The starting design, a minibinder of 90 residues, lay with its second and third helices against a largely helical surface of the RNA polymerase sigma factor sigV from Oscillospiraceae. All structures and outcomes described here were predicted by computation, and none came from an assay.

Target sequence: MTLPEQERERFCQVLHHSRTSLYRLAFSITRNSSDAQEAVAEAVCRAYERYPQLREKEKLPRWLLKITANEARRLCQRRGRTVSLDDLPTEPAIPGRETGDDTLWQAVQTLPQDQREAVVLFYYEDLPTEEIARIVGTSPGAVRVRLSRAREKLRSILKEGDYG

Starting design: EEDEEEESDEEIDEILDSLREAAEDTDDDESAYLAILEYYFELFEIFKRAGNKDAGRLLARAVISAWFQGKSPRKVIWLIVSILERARRR

Backbone model:
Amino acid sequence: MTLPEQERERFCQVLHHSRTSLYRLAFSITRNSSDAQEAVAEAVCRAYERYPQLREKEKLPRWLLKITANEARRLCQRRGRTVSLDDLPTEPAIPGRETGDDTLWQAVQTLPQDQREAVVLFYYEDLPTEEIARIVGTSPGAVRVRLSRAREKLRSILKEGDYG
Amino acid sequence: EEDEEEESDEEIDEILDSLREAAEDTDDDESAYLAILEYYFELFEIFKRAGNKDAGRLLARAVISAWFQGKSPRKVIWLIVSILERARRR
Repeated sequence: MTLPEQERERFCQVLHHSRTSLYRLAFSITRNSSDAQEAVAEAVCRAYERYPQLREKEKLPRWLLKITANEARRLCQRRGRTVSLDDLPTEPAIPGRETGDDTLWQAVQTLPQDQREAVVLFYYEDLPTEEIARIVGTSPGAVRVRLSRAREKLRSILKEGDYG
Repeated sequence: EEDEEEESDEEIDEILDSLREAAEDTDDDESAYLAILEYYFELFEIFKRAGNKDAGRLLARAVISAWFQGKSPRKVIWLIVSILERARRR
């Protein structure tokens, strides 16, 4: 009611088309499906309340990612969960997602959190390092280092899986 | 105070009727999910005016969870209706 209808429609369209991206990022932080869904729900409500204050509306997709990451981190801190790498589940079903990338996704979940976030934002969300730096609160140089280290670990993990 | 609660209930009833109609008419999942989100945010605004953001956030959690579990748009709509009607009987 307080938002003009056109603004609400824009928010809803971006949210709907971003849903997999938001969940994937939240899960890369929480490594828990229930916590990731909670983080996305909290992020959605917070973003909706603050959307009238967003000056550059074209940045809504990246802004949603930033809010989601912050909520996921806050949730992890409150709950203090630790997840064993040996016990990590496969990626949960996401509407509209096809099978075939579980091996890569599982490999990503073995990385340190800062590397998981960088990999998801760079390879799954196709964001430039400058935008990733804004989302995760670091420098573009630090993002490049995280990506370089992640690629090295992923290459080793995926090569090992190919050759046993 | 009482007038605000009666007005909010009336607005919620209108939204529930719209959601029920969407559940019966939807042939396109994309359009159905967008409608669900728009109606959800109308409900959120009602809860916000009533000072009950916690109820709005709880509903968001249920909707998002059902969405990621692969529930059809129709099932997500029935979930919203069910939660709201159950809450109002108390």

The binder's second helix ran along target residues R8 to H16 and reached across to Y48. Its third helix covered the target from Q37 to E49, with aromatic side chains extending toward R19.

Against the target, F41L made for a worse predicted binder. The binder's F41, in the second helix, had nestled among target R8, F11, C12, L15, V44 and Y48. Leucine kept F11, C12 and Y48 but no longer reached the rest, suggesting that it underfilled this mostly nonpolar pocket.

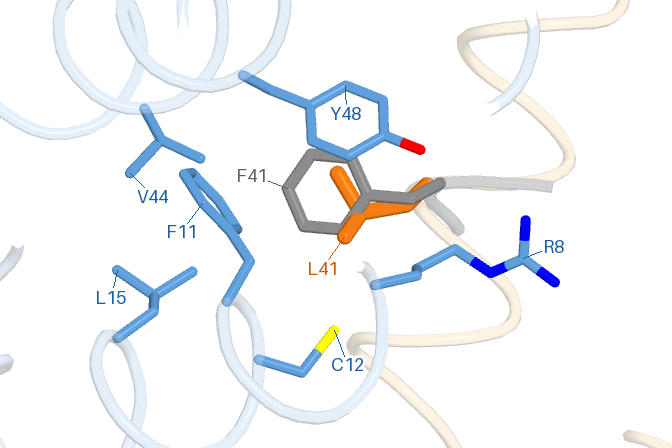
F41L is shown with target R8, F11, C12, L15, V44 and Y48, with the old side chain gray, the new one orange and the target's residues blue. These views use one predicted model apiece and draw its polar contacts as dashes; the text counts only contacts that most of the models share.

As far as predicted binding went, F41V was severely detrimental. The mutant could not be placed reliably on the target. Valine is shorter still than leucine and probably left more of the pocket empty.

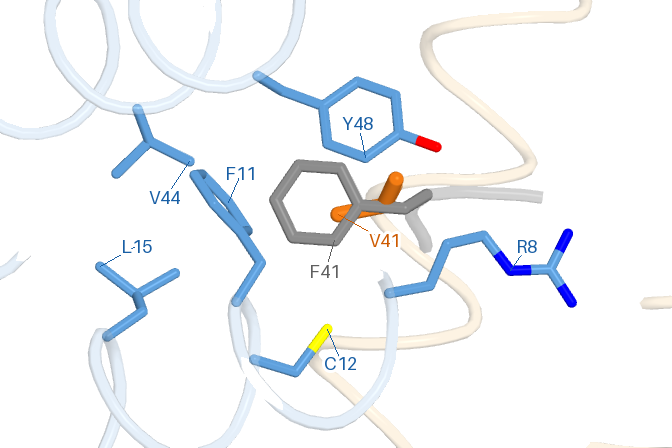
F41V is shown with target F11, C12, L15, V44 and Y48.

For the binder in the modelled complex, R61Y was roughly affinity-neutral. In the third helix, arginine had lain against target E38 and A41, forming a salt bridge with the glutamate. Tyrosine covered the same residues and hydrogen-bonded to target S34, so the charge appeared replaceable. The starting design remained the best design so far.

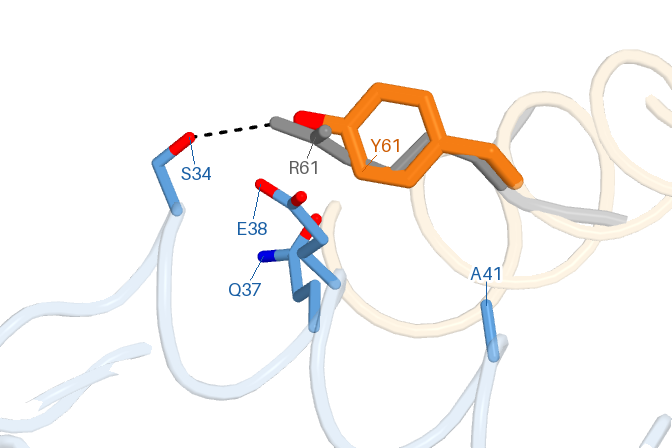
R61Y is shown with target S34, Q37, E38 and A41.

Against the best design so far, the mutant combining L37F, I64V and W67R lost heavily on predicted affinity. The binder's L37 had rested on target C12, L15 and H16, I64 on V40 and A41, and W67 on H16, R19 and P95. No dependable arrangement emerged. Crowding by phenylalanine, reduced coverage by valine or repulsion between the new arginine and target R19 could each have contributed.

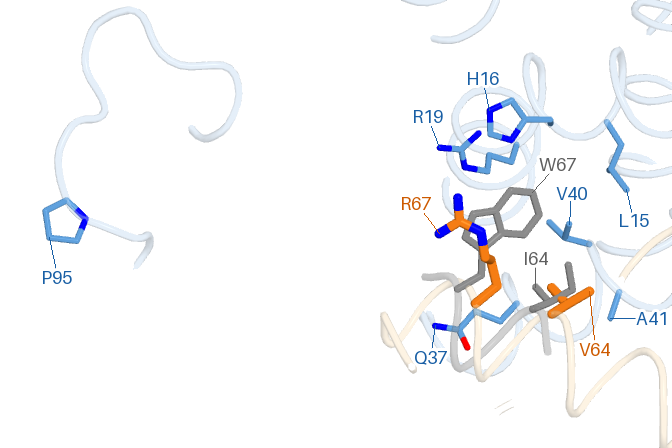
W67R and I64V are shown with target H16, R19, V40, A41 and P95.

Engineered into the best design so far, F41Y greatly loosened predicted binding, leaving the binder's placement uncertain. Tyrosine adds only a hydroxyl, but that group needs room and a hydrogen-bonding partner, which the pocket may not have offered. With the leucine and valine mutants, this pointed to a site selective for both size and nonpolar character.

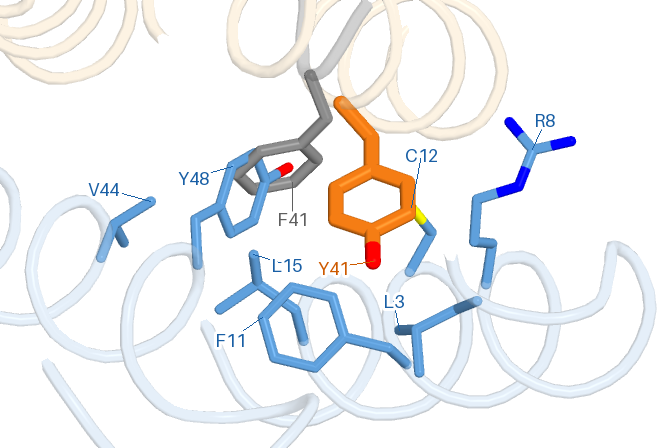
F41Y is shown with target R8, F11, C12, L15, V44 and Y48.

Together, E45L, A60V and F68Y made for a much worse predicted binder. The binder's E45 had hydrogen-bonded to target Y48, A60 had just grazed A41 and C45, and F68 had lain among R19, Y23, Q37, V40 and I94. Leucine could not keep that hydrogen bond, and valine added bulk close to the target, but without a trustworthy model of the complex no single change could be blamed.

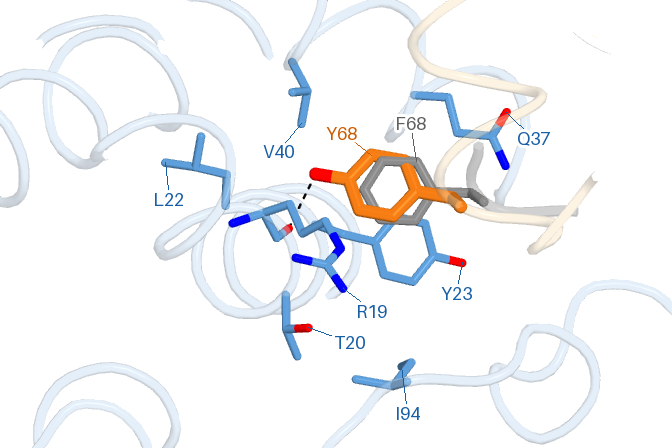
F68Y is shown with target R19, Y23, Q37, V40 and I94.

The combination of Y33S, A60E and W67Q was strongly detrimental to predicted binding, and gave no convincing bound arrangement. It removed the binder's Y33 and W67, aromatic rings that had both touched target H16, and put a charge beside target A41 and C45. Either the lost surface or the cost of burying glutamate might explain the result.

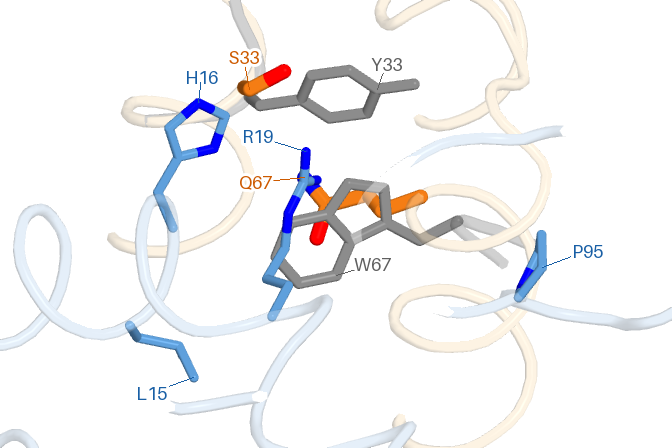
W67Q and Y33S are shown with target L15, H16, R19 and P95.

In the modelled complex, R49M was an affinity-reducing change. This second-helix arginine had only brushed target M1, and methionine made no lasting contact. The binder's R57 also lost its contact with target C45, but these small differences did not clearly explain the decline.

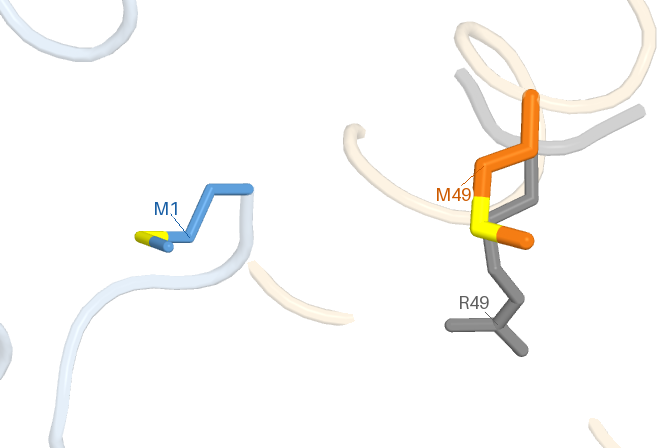
R49M is shown with target M1.

Against the best design so far, K53R won on predicted affinity. The binder's lysine, in the third helix, had formed a salt bridge with target E49. Arginine kept it and also reached target E42, its broad guanidinium group apparently suiting this acidic patch despite the nearby positive charge of target R46. The binder's K48 gained a salt bridge with target E49 too, although R57 and W67 lost contact with target C45 and H16, respectively. This mutant became the best design so far.

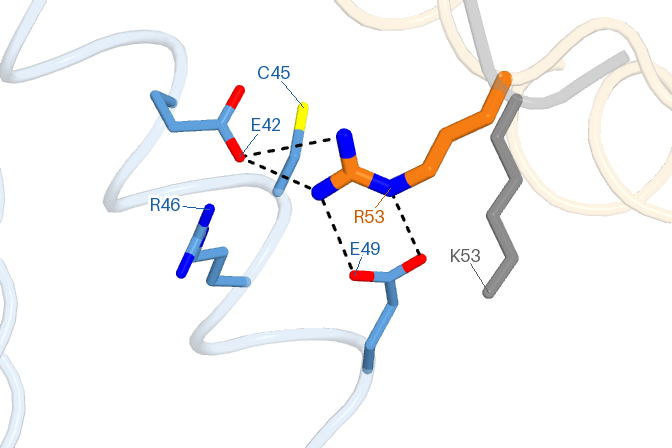
K53R is shown with target E42, C45, R46 and E49.

Introduced together, L37I, K48R and R61A sharply loosened predicted binding, and the mutant found no reliable position. The binder's L37 had fitted against target C12, L15 and H16, K48 had paired with E49, and R61 now hydrogen-bonded to S34 while lying along Q37 and E38. Isoleucine branches closer to the backbone than leucine, and alanine gives up nearly all of arginine's reach, but the effects could not be separated.

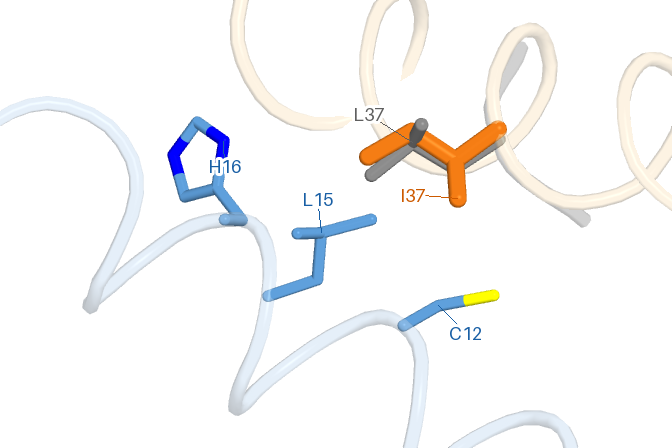
L37I is shown with target C12, L15 and H16.

The changes R53E, I64Y and F68L made for a far worse predicted binder. Glutamate at binder position 53 lost the salt bridges to target E42 and E49, as expected for an acid facing acids. Y64 hydrogen-bonded to the backbone of target R19 but left A41, while L68 kept Y23 and lost Q37. Charge reversal was a plausible cause, though it was not tested alone.

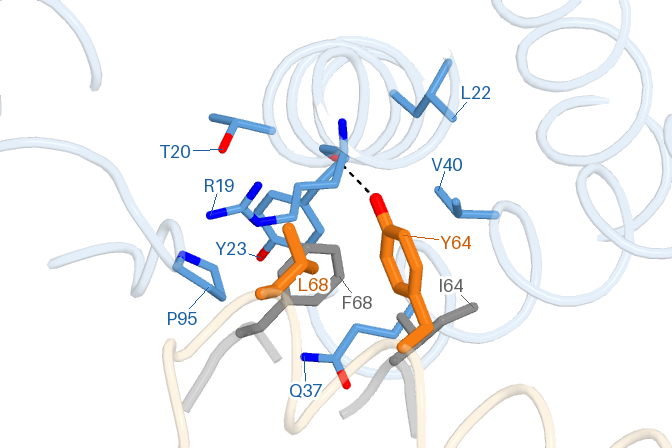
F68L and I64Y are shown with target R19, Y23, Q37 and V40.

As far as predicted binding went, E38N, E42Q and F68Y were jointly beneficial. The binder's E38, in the second helix, had sat uncomfortably near target E9, whereas neutral asparagine hydrogen-bonded to target E5 and R8. The binder's E42 had by then no stable contact, and glutamine settled against target R8. Y68 retained target Y23 and Q37 and added a hydrogen bond to the backbone of R19.

Relieved repulsion and new hydrogen bonds may both have helped, but no change was isolated. F68Y had also appeared in an earlier, poorly performing combination, so its value could not be read from either mutant alone. All three changes joined K53R in the best design so far.

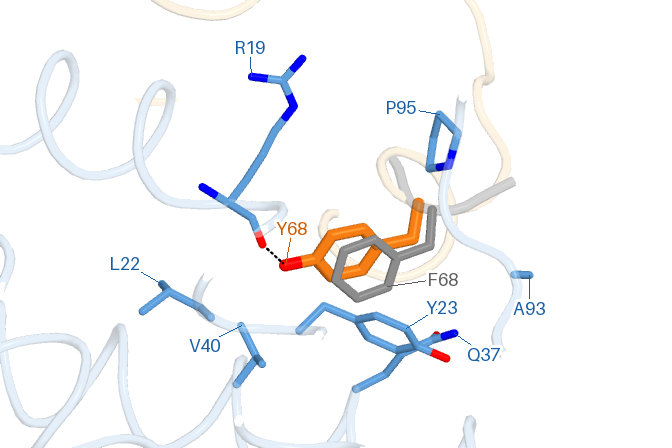
F68Y is shown with target R19, Y23, Q37 and V40.

For the modelled complex, I64M was essentially affinity-neutral. The binder's isoleucine had covered target V40 and A41, while methionine only skimmed V40. The position seemed to tolerate some loss of nonpolar contact, and isoleucine was retained.

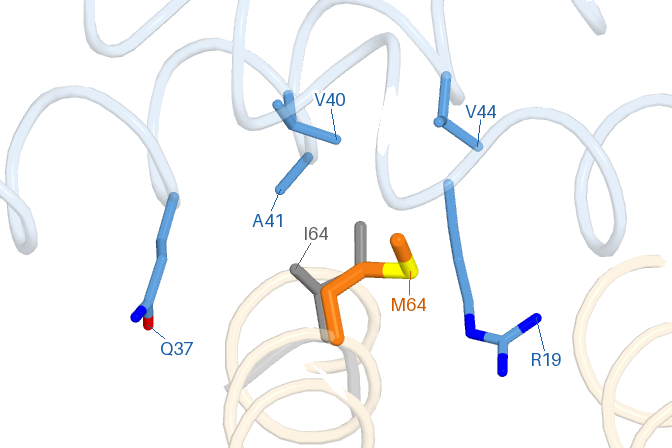
I64M is shown with target Q37, V40, A41 and V44.

Against the best design so far, the mutant carrying E30D, R61L and I64M roughly tied on predicted affinity. D30 hydrogen-bonded to target H16, which the binder's glutamate had merely touched, and M64 again skimmed V40. L61 gave up arginine's hydrogen bonds to target S34 and Q37 but still covered Q37, E38 and A41. As with R61Y, coverage may have mattered more than charge. None of these changes was kept.

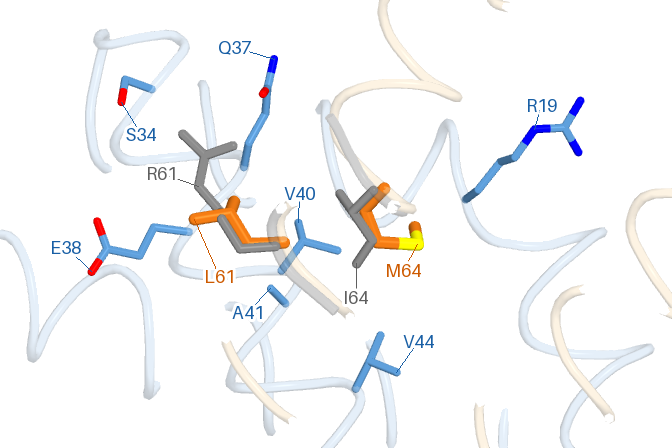
R61L and I64M are shown with target S34, Q37, E38, V40 and A41.

Engineered into the best design so far, N38S, A60R and I64V greatly loosened predicted binding. Serine kept the hydrogen bond to target R8 but lost that to E5, and valine touched target Q37 and A41 in place of V40 and A41. The binder's R60 pressed against target A41 and C45 and paired with target E42, while R53 lost its own bridge to that glutamate. The new arginine may thus have displaced a useful interaction.

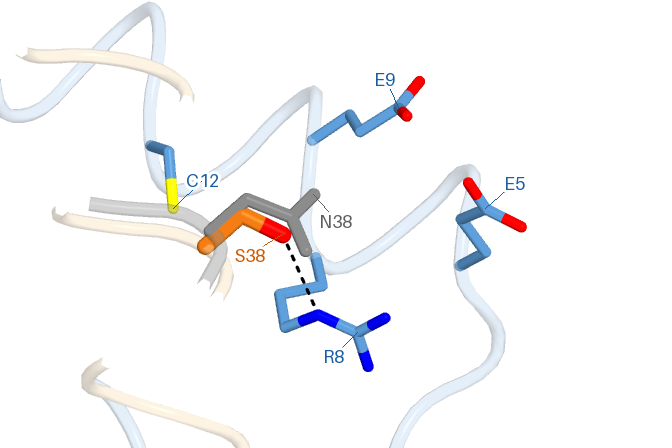
N38S is shown with target E5, R8, E9 and C12.

The best design overall carried E38N, E42Q, K53R and F68Y. It was predicted to bind far better than the start, with a confidently modelled interface.

Final design: EEDEEEESDEEIDEILDSLREAAEDTDDDESAYLAILNYYFQLFEIFKRAGNRDAGRLLARAVISAWYQGKSPRKVIWLIVSILERARRR

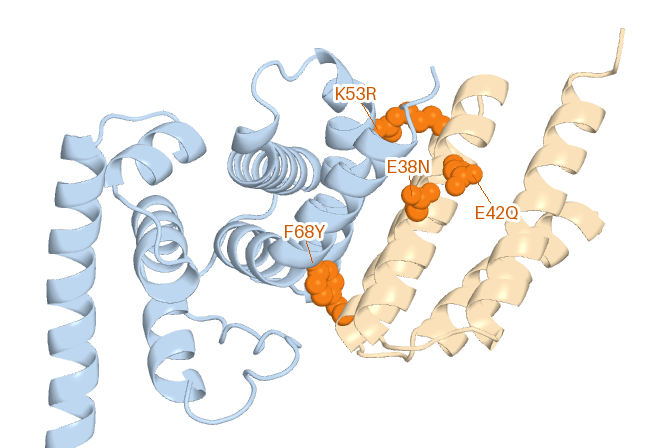
The final complex is shown with the target pale blue, the binder pale orange and the side chains that differ from the start as orange spheres.

The predictions favored phenylalanine at binder position 41, filling the pocket around target F11, L15, V44 and Y48, and arginine at 53, spanning target E42 and E49. As a group, they favored neutral amides at 38 and 42 near target R8 and tyrosine at 68 beside the backbone of target R19. Binder position 61 accepted arginine, tyrosine or leucine, and 64 accepted isoleucine or methionine.

The predictions argued against smaller side chains or an added hydroxyl at binder position 41, and against methionine in place of the binder's R49. On weaker evidence, drawn only from combined changes, they favored keeping the binder's L37, W67 and small A60, and avoiding an acid at 53.